# Tuning a helical minibinder against a DUF86 protein

A tyrosine is the only aromatic residue at this site on a DUF86 domain-containing protein from the Parcubacteria group. Around it lie charged helical surfaces and a loop containing two prolines. Our 93-residue minibinder faces the site with its second and third helices.

Target: MKQNLFMKDDRVYLEHILEAIEKIEKYIKHADDFEDFLKKDMVADAVIRELEIIGEASNNISKKFQDENPDIPWRQIIGIRNTLIHEYFGVNKNVVWETCQYDLKPLKKIVKSLLE

Starting binder: SEEEERKKALREELKGQINQLLAEMQEIIAEFSNSAEEYREFQRLNSQALRYYRELIKAGGDSPDDEAEEEELIDQIVEVGKEYREKRREAEQ

Predicted complex (target, then binder):
């Protein structure tokens, strides 16, 4: 009962994370490389919004679920918005680009394995 | 070039480190105890494997063979993580 509802809520947030990753994958295809990404403000803004959604959804996942799944880098995922923002420079687009290139595929595979 | 040789050497070192961590995690699964110490050790090994994987893809192999190797390694990391969490779930039933 409570456990079933609890798992149902966490599953919804995992699905939101997966959807956001898939949107980023679609959006980033419109930028050929980092220099092109810097010029395409609409693409960059869309990607940043989805990364913030990933961070927010991850933060809503229960502590119990996080403790039961030690193979997930929860601290990194939940803090993703904070890693993107530099206090004096706003959003660091280089960090945004690197997150898309290096961090999303592992996260996507992990989230998919949790939803199976 | 010397830069490309250093990149190749770094990638080989990173792949070796990942494979060693995978072997250690598989030993934990084989000798499964479900202790708090085991949980922390598995979490440490898994986190390190993911960090080395990030460095591997950042070092950048551009060939289809490099991409296939990268895909295989992340699949193994995800699978061993899934195996451990499933063992813990079964033990706590």
């Amino acid at each position: 009962m409570k456990q079933n509802l609890f798992m149902k809520d966490d599953r919804v947030y995992l699905e939101h994370i997966l959807e956001a990753i898939e949107k980023i994958e679609k959006y980033i295809k419109h930028a050929d490389d980092f220099e092109d990404f810097l010029k395409k403000d609409m693409v960059a803004d869309a990607v940043i919004r989805e990364l913030e959604i990933i961070g927010e959804a991850s933060n809503n996942i229960s502590k119990k679920f996080q403790d039961e799944n030690p193979d997930i880098p929860w601290r990194q995922i939940i803090g993703i918005r904070n890693t993107l923002i530099h206090e004096y420079f706003g959003v660091n687009k280089n960090v945004v680009w690197e997150t898309c290139q290096y961090d999303l595929k592992p996260l996507k595979k992990i989230v998919k394995s949790l939803l199976e | 070039s010397e830069e490309e040789e250093r990149k190749k050497a770094l990638r080989e070192e990173l792949k070796g480190q990942i494979n060693q961590l995978l072997a250690e995690m598989q030993e934990i699964i084989a000798e499964f105890s479900n202790s708090a110490e085991e949980y922390r050790e598995f979490q440490r090994l898994n986190s390190q494997a993911l960090r080395y994987y990030r460095e591997l893809i950042k070092a950048g192999g551009d060939s289809p063979d490099d991409e296939a190797e990268e895909e295989e390694l992340i699949d193994q990391i995800v699978e061993v993580g899934k195996e451990y969490r499933e063992k813990r779930r079964e033990a706590e039933q």

Nothing here was measured: both the structures and the outcomes are computed predictions. Each round mutates the binder and compares it with the parent, the best design so far.

## Round 1: R54P

For the binder carrying R54P, predicted association is disfavored relative to the parent. On helix 2, R54 packs against target Y102 and D103 and forms a salt bridge with the latter. Proline gives up that charge and probably distorts the helix. No reliable pose emerges.

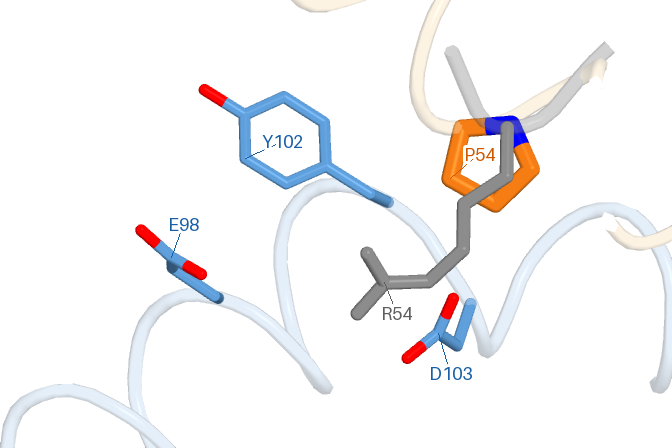
R54P near E98, Y102 and D103, with the old side chain gray, the new one orange and target residues blue. The close-ups each come from a single predicted structure, whose polar contacts are dashed; only those that persist from model to model count as bonds in the text.

## Round 2: R54H, R85V

With R54H and R85V, the binder is expected to bind far less tightly. Besides changing R54, this removes a helix 3 arginine that hydrogen-bonds to target N69 and S113, pairs with D71 and touches L114. The model cannot place the variant confidently, and either loss could be responsible.

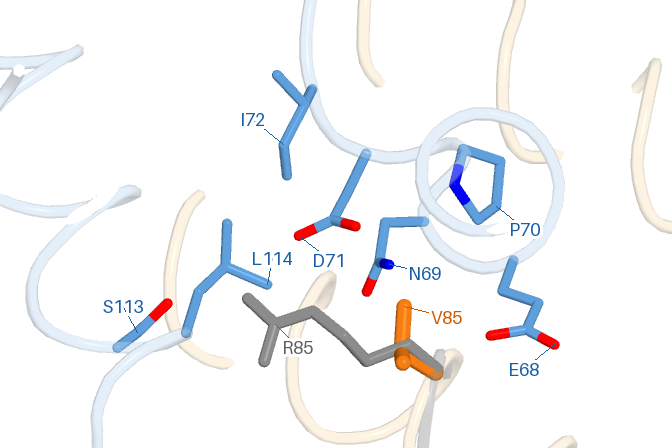
R85V overlaid on the parent's pose, near target N69, D71, S113 and L114.

## Round 3: Q17K, E71D

Bottom line on Q17K with E71D: predicted binding is essentially unaffected, so the parent stays. Position 17, on helix 1, makes no steady contact either way. On helix 3, E71 bridges target K105 and K109, while the shorter aspartate holds only K105. One salt bridge apparently suffices.

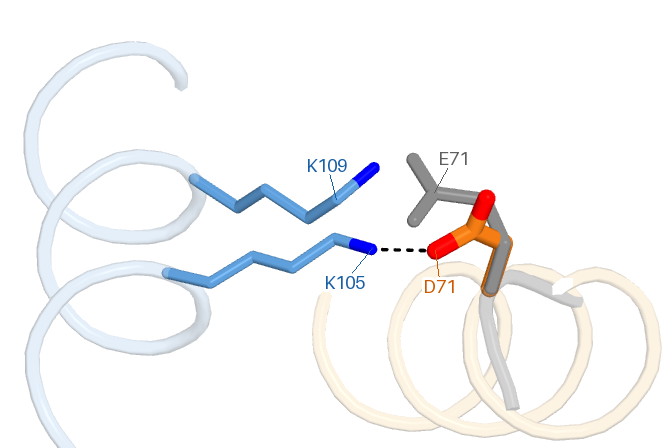
E71D beside target K105 and K109.

## Round 4: K58V, V78D

My guess from the modelling is that K58V plus V78D greatly weakens binding. In the parent, K58 pairs with target E98 and lies against Y102, while V78 packs against K109 and I110. The variant has no dependable pose. Burying an aspartate could be costly, but so could losing the lysine.

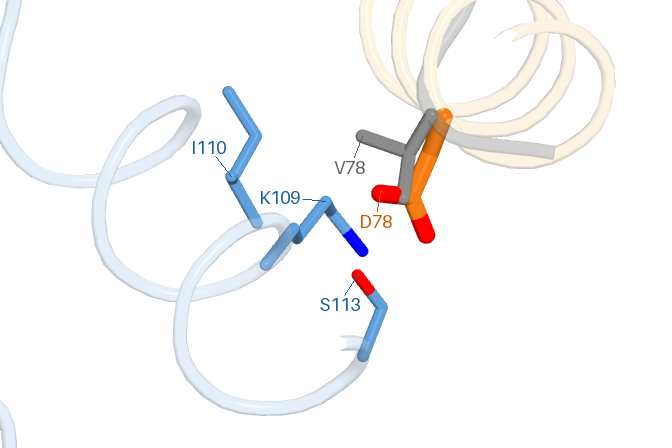
V78D overlaid on the parent's pose, near target K109, I110 and S113.

## Round 5: K82E, Y84E

The computed verdict on K82E with Y84E is detrimental. These helix 3 positions supplied a salt bridge to target E116 and packing against P70. The binder now docks differently, with E82 grazing target H86, E87, G90 and N92, and E84 lacking a steady partner. Repulsion from E116 may contribute.

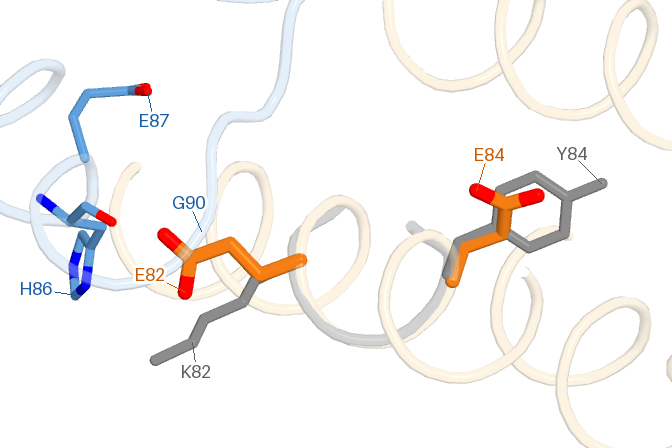
K82E and Y84E near target H86, E87 and G90, with the old binder overlaid on the new pose.

## Round 6: I57Q

With I57Q in place, the target is predicted to be engaged far better, and this becomes the parent. On helix 2, isoleucine simply packs against target Y102. Glutamine keeps that packing and adds a hydrogen bond to the tyrosine's backbone, while binder R85 gains one to the backbone of S113. Either the new bonds or the side chain's shape could explain the gain.

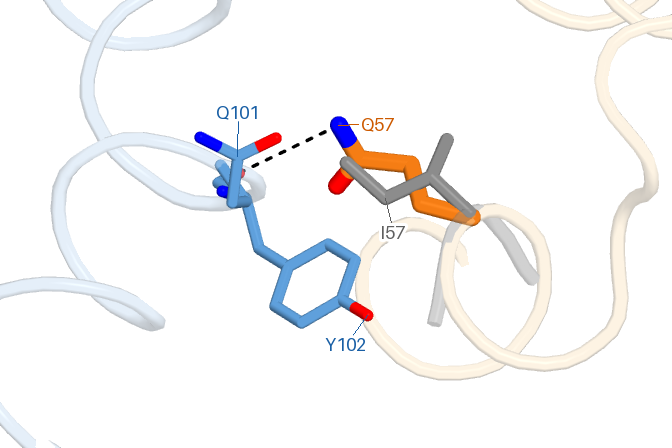
I57Q beside target Q101 and Y102.

## Round 7: Y53D, E71D

For the binder carrying Y53D and E71D, modelled association is strongly disfavored, with no trustworthy pose. Since E71D was tolerated earlier, suspicion falls on position 53 in helix 2. Its tyrosine packs against target P106, a nonpolar surface that aspartate would cover poorly.

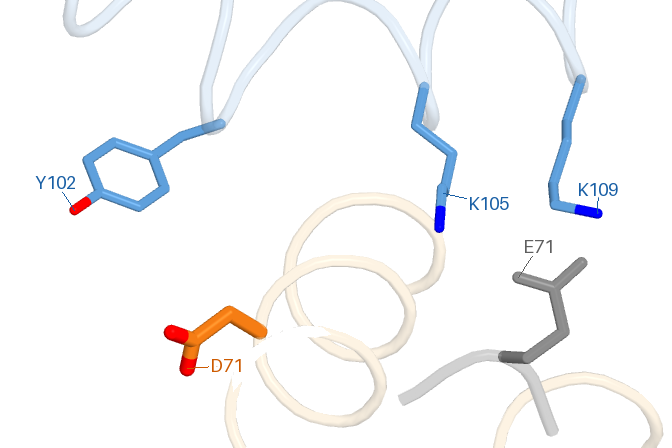
E71D overlaid on the parent's pose, near target Y102, K105 and K109.

## Round 8: R88Q

With R88Q, the binder is expected to bind much less tightly. On helix 3, arginine hydrogen-bonds to the backbone of target D67, whereas glutamine only brushes D67, E68 and P70. Binder R85 also loses its S113 backbone bond, although R54 gains a salt bridge with E98. This acidic patch seems to favor a long, positive side chain.

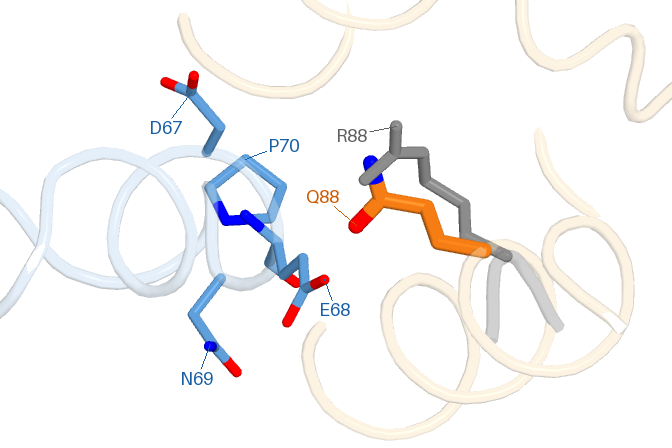
R88Q beside target D67, E68, N69 and P70.

## Round 9: R85M

Bottom line on R85M: much poorer predicted binding, and no convincing pose. Methionine is long enough to pack, but cannot replace arginine's salt bridge to target D71 or its hydrogen bonds to N69 and S113. As a single mutation, this suggests that the charged tip is what matters.

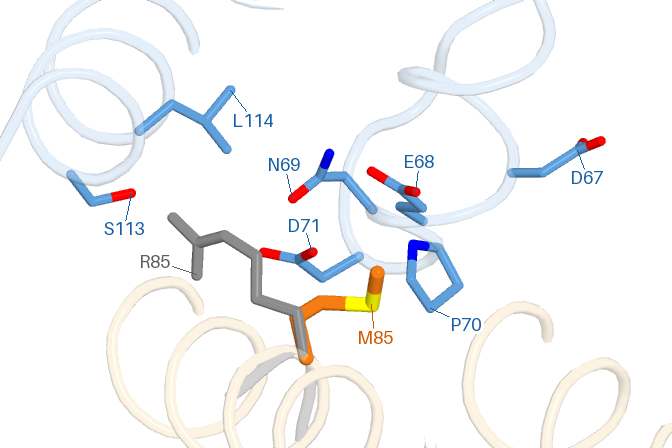
R85M overlaid on the parent's pose, near target N69, D71, S113 and L114.

## Round 10: Y53P, E71Q

Going by the model, Y53P with E71Q sharply weakens binding and leaves the pose unresolved. Proline removes the ring resting on target P106 and may kink helix 2. Glutamine removes the charge facing K105 and K109. Their effects cannot be separated.

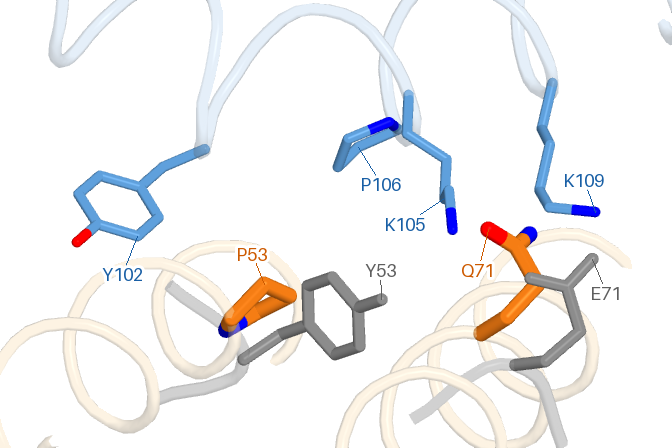
E71Q and Y53P overlaid on the parent's pose, near target Y102, K105, P106 and K109.

## Round 11: Q57L, G61S

The computed verdict on Q57L with G61S is inconsequential, and the parent stays. Leucine packs against target Y102 without the backbone hydrogen bond, binder R85 loses its bond to N69, and loop position 61 remains out of steady contact. Glutamine's bond therefore looks dispensable. Perhaps leucine and glutamine both fit because they lack isoleucine's branch next to the backbone.

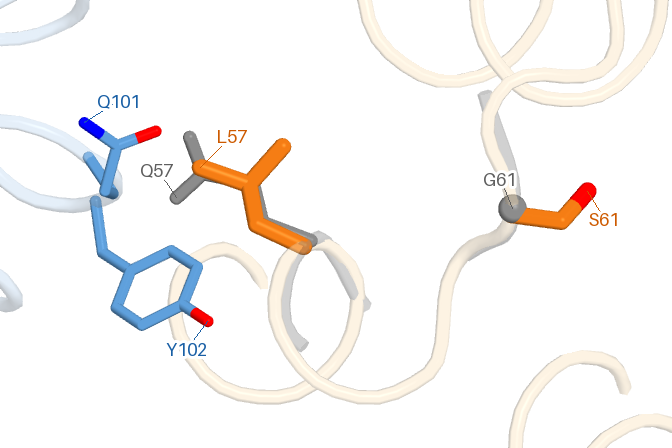
Q57L and G61S, with target Q101 and Y102.

## Round 12: E71Y

With E71Y in place, the target is predicted to be engaged far worse, and the binder finds no clear pose. A bulky neutral ring replaces the salt bridges to target K105 and K109. Given that aspartate was tolerated, negative charge is the likely requirement.

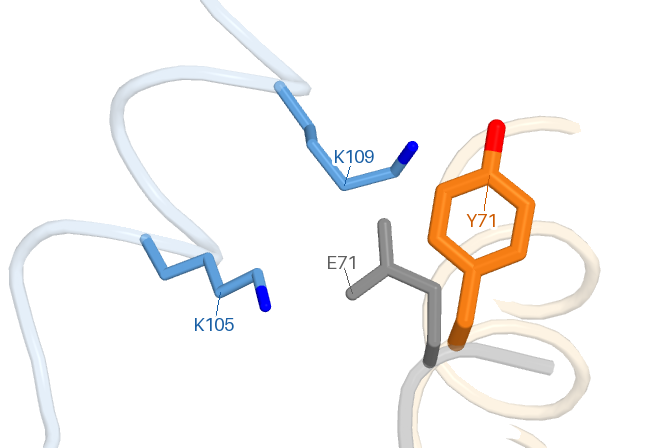
E71Y beside target K105 and K109.

## Round 13: Q57Y, R88H

For the binder carrying Q57Y and R88H, computed association is heavily disfavored. Y57 keeps only packing against target Y102, and H88 trades the D67 backbone bond for contact with E68. Binder R85 loses its bond to N69, while R89 gains one and K58 pairs with E98. Round 8 makes losing R88 a plausible cause, though tyrosine may also be too bulky.

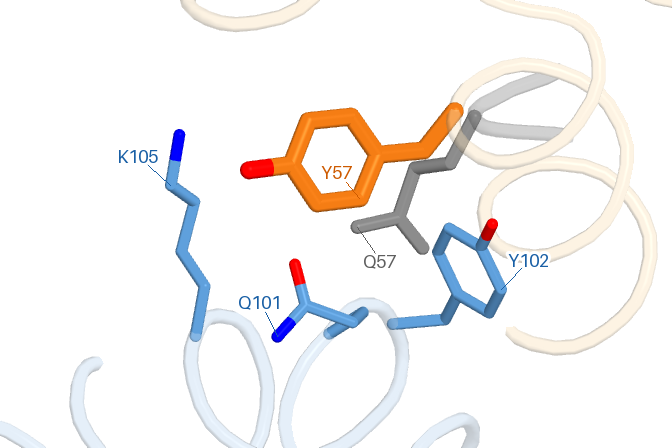
Q57Y beside target Q101, Y102 and K105.

## Round 14: E12K, Y39K

With E12K and Y39K, the binder is expected to bind more tightly, so both carry forward. Position 12 has no steady target contact. On helix 2, K39 keeps tyrosine's bond to the target D67 backbone and its contact with P70, but no longer packs against D67. Binder R85 gains packing against S113 and loses its N69 bond. These contacts do not readily explain the improvement.

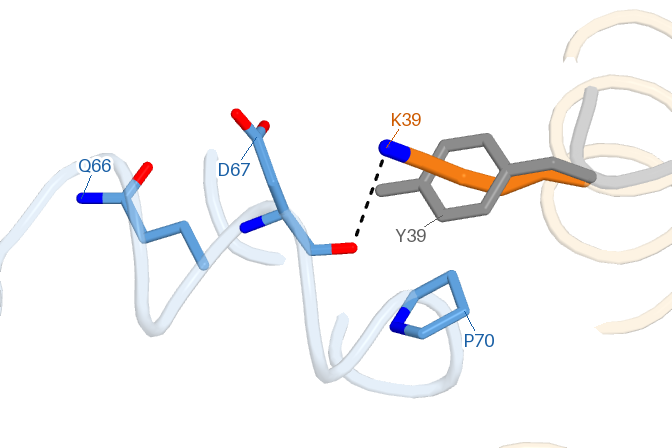
Y39K beside target Q66, D67 and P70.

## Round 15: E71K, R88I

Bottom line on E71K with R88I: far poorer modelled binding, with no credible pose. One mutation points a positive charge at target K105 and K109, and the other removes the arginine that bonds to the D67 backbone. Both probably hurt.

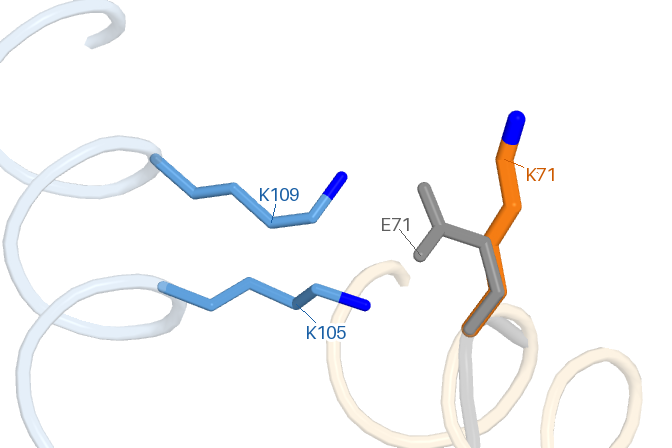
E71K overlaid on the parent's pose, near target K105 and K109.

## Round 16: E71Y, R89Y

My reading of the prediction is that E71Y plus R89Y substantially weakens binding. Y71 packs against target K109 but forms no salt bridges. Further along helix 3, Y89 gives up arginine's bond to target N69 and just skims K2. Binder K39 loses its contacts too. E71Y was damaging alone, so the cost of R89Y is unclear.

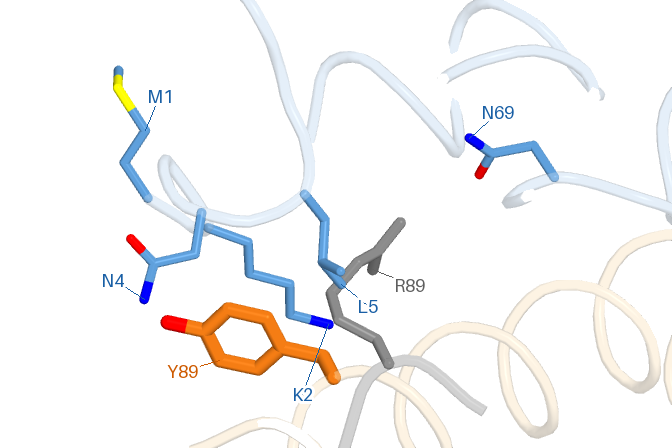
R89Y with target M1, K2, N4, L5 and N69.

## Round 17: S47L, I74L

The computed verdict on S47L with I74L is beneficial, making this the new parent. On helix 2, leucine reaches target Q76 where serine had no steady contact. On helix 3, L74 keeps P106 and K109 and adds K105. Binder R88 gains packing against P70, while V78 loses I110 and R85 loses packing against S113. Broader nonpolar coverage may explain the gain, but neither leucine is tested alone.

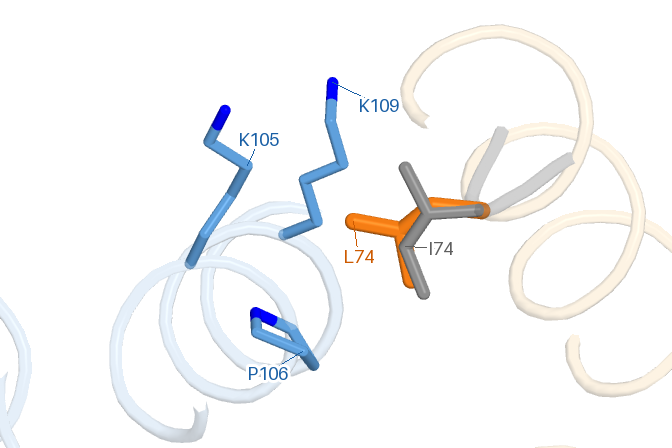
I74L beside target K105, P106 and K109.

## Round 18: K39E, F42Y

With K39E and F42Y in place, the target is predicted to be engaged about as well as by the parent, which stays. E39 keeps target P70 but drops the D67 backbone bond, and position 42 packs against D71 with either ring. Binder Q43 swaps packing for a backbone bond at P70, while N46 and R85 lose some packing. Positive charge at position 39 seems optional.

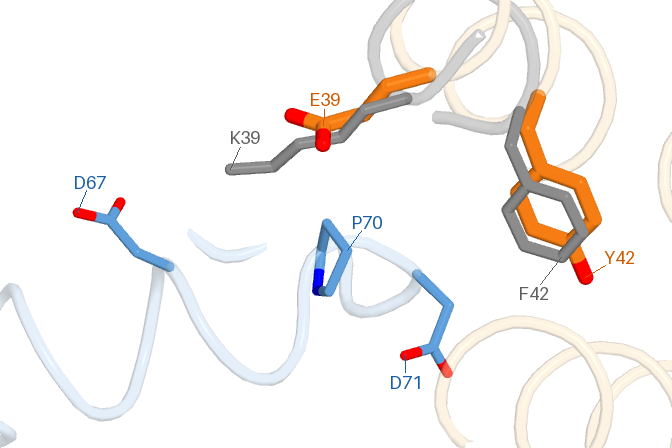
K39E and F42Y beside target D67, P70 and D71.

## What this target wants

The best design comes from round 17 and carries E12K, Y39K, S47L, I57Q and I74L. It has a confidently modelled interface and is predicted to bind far better than the start.

Final binder: SEEEERKKALRKELKGQINQLLAEMQEIIAEFSNSAEEKREFQRLNLQALRYYRELQKAGGDSPDDEAEEEELLDQIVEVGKEYREKRREAEQ

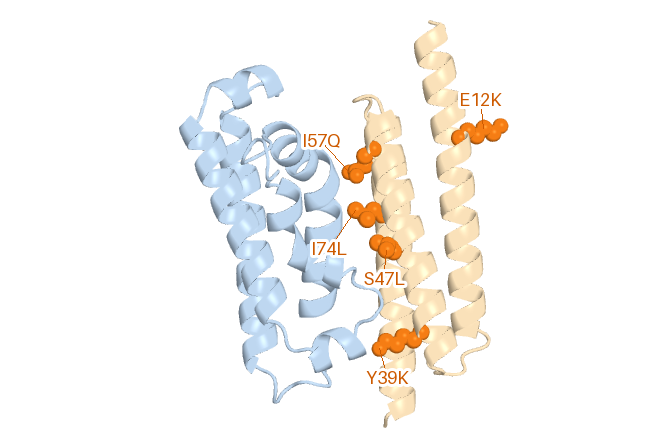
The final complex, with the target pale blue, the binder pale orange and side chains changed from the start as orange spheres.

The predictions favor well-placed charges on helix 3. Keep arginine at binder position 85 for target N69, D71 and S113, arginine at 88 beside the D67 to P70 stretch, and an acid at 71 facing K105 and K109. K82 opposite target E116 is also worth keeping, on weaker evidence.

On helix 2, they favor R54 against target D103 and glutamine at 57 against Y102, with leucine an apparent alternative. Nonpolar packing fills out the interface: binder Y53 on P106, V78 on K109, and the jointly introduced L47 and L74 on Q76 and the K105 to K109 surface. Positions 39 and 42 appear more forgiving.

The predictions argue against proline within helix 2, replacing R85 or R88, and neutralizing or reversing the charge at 71. Acids at packing positions 53, 78 and 84 also look risky, although each was tried only alongside another mutation.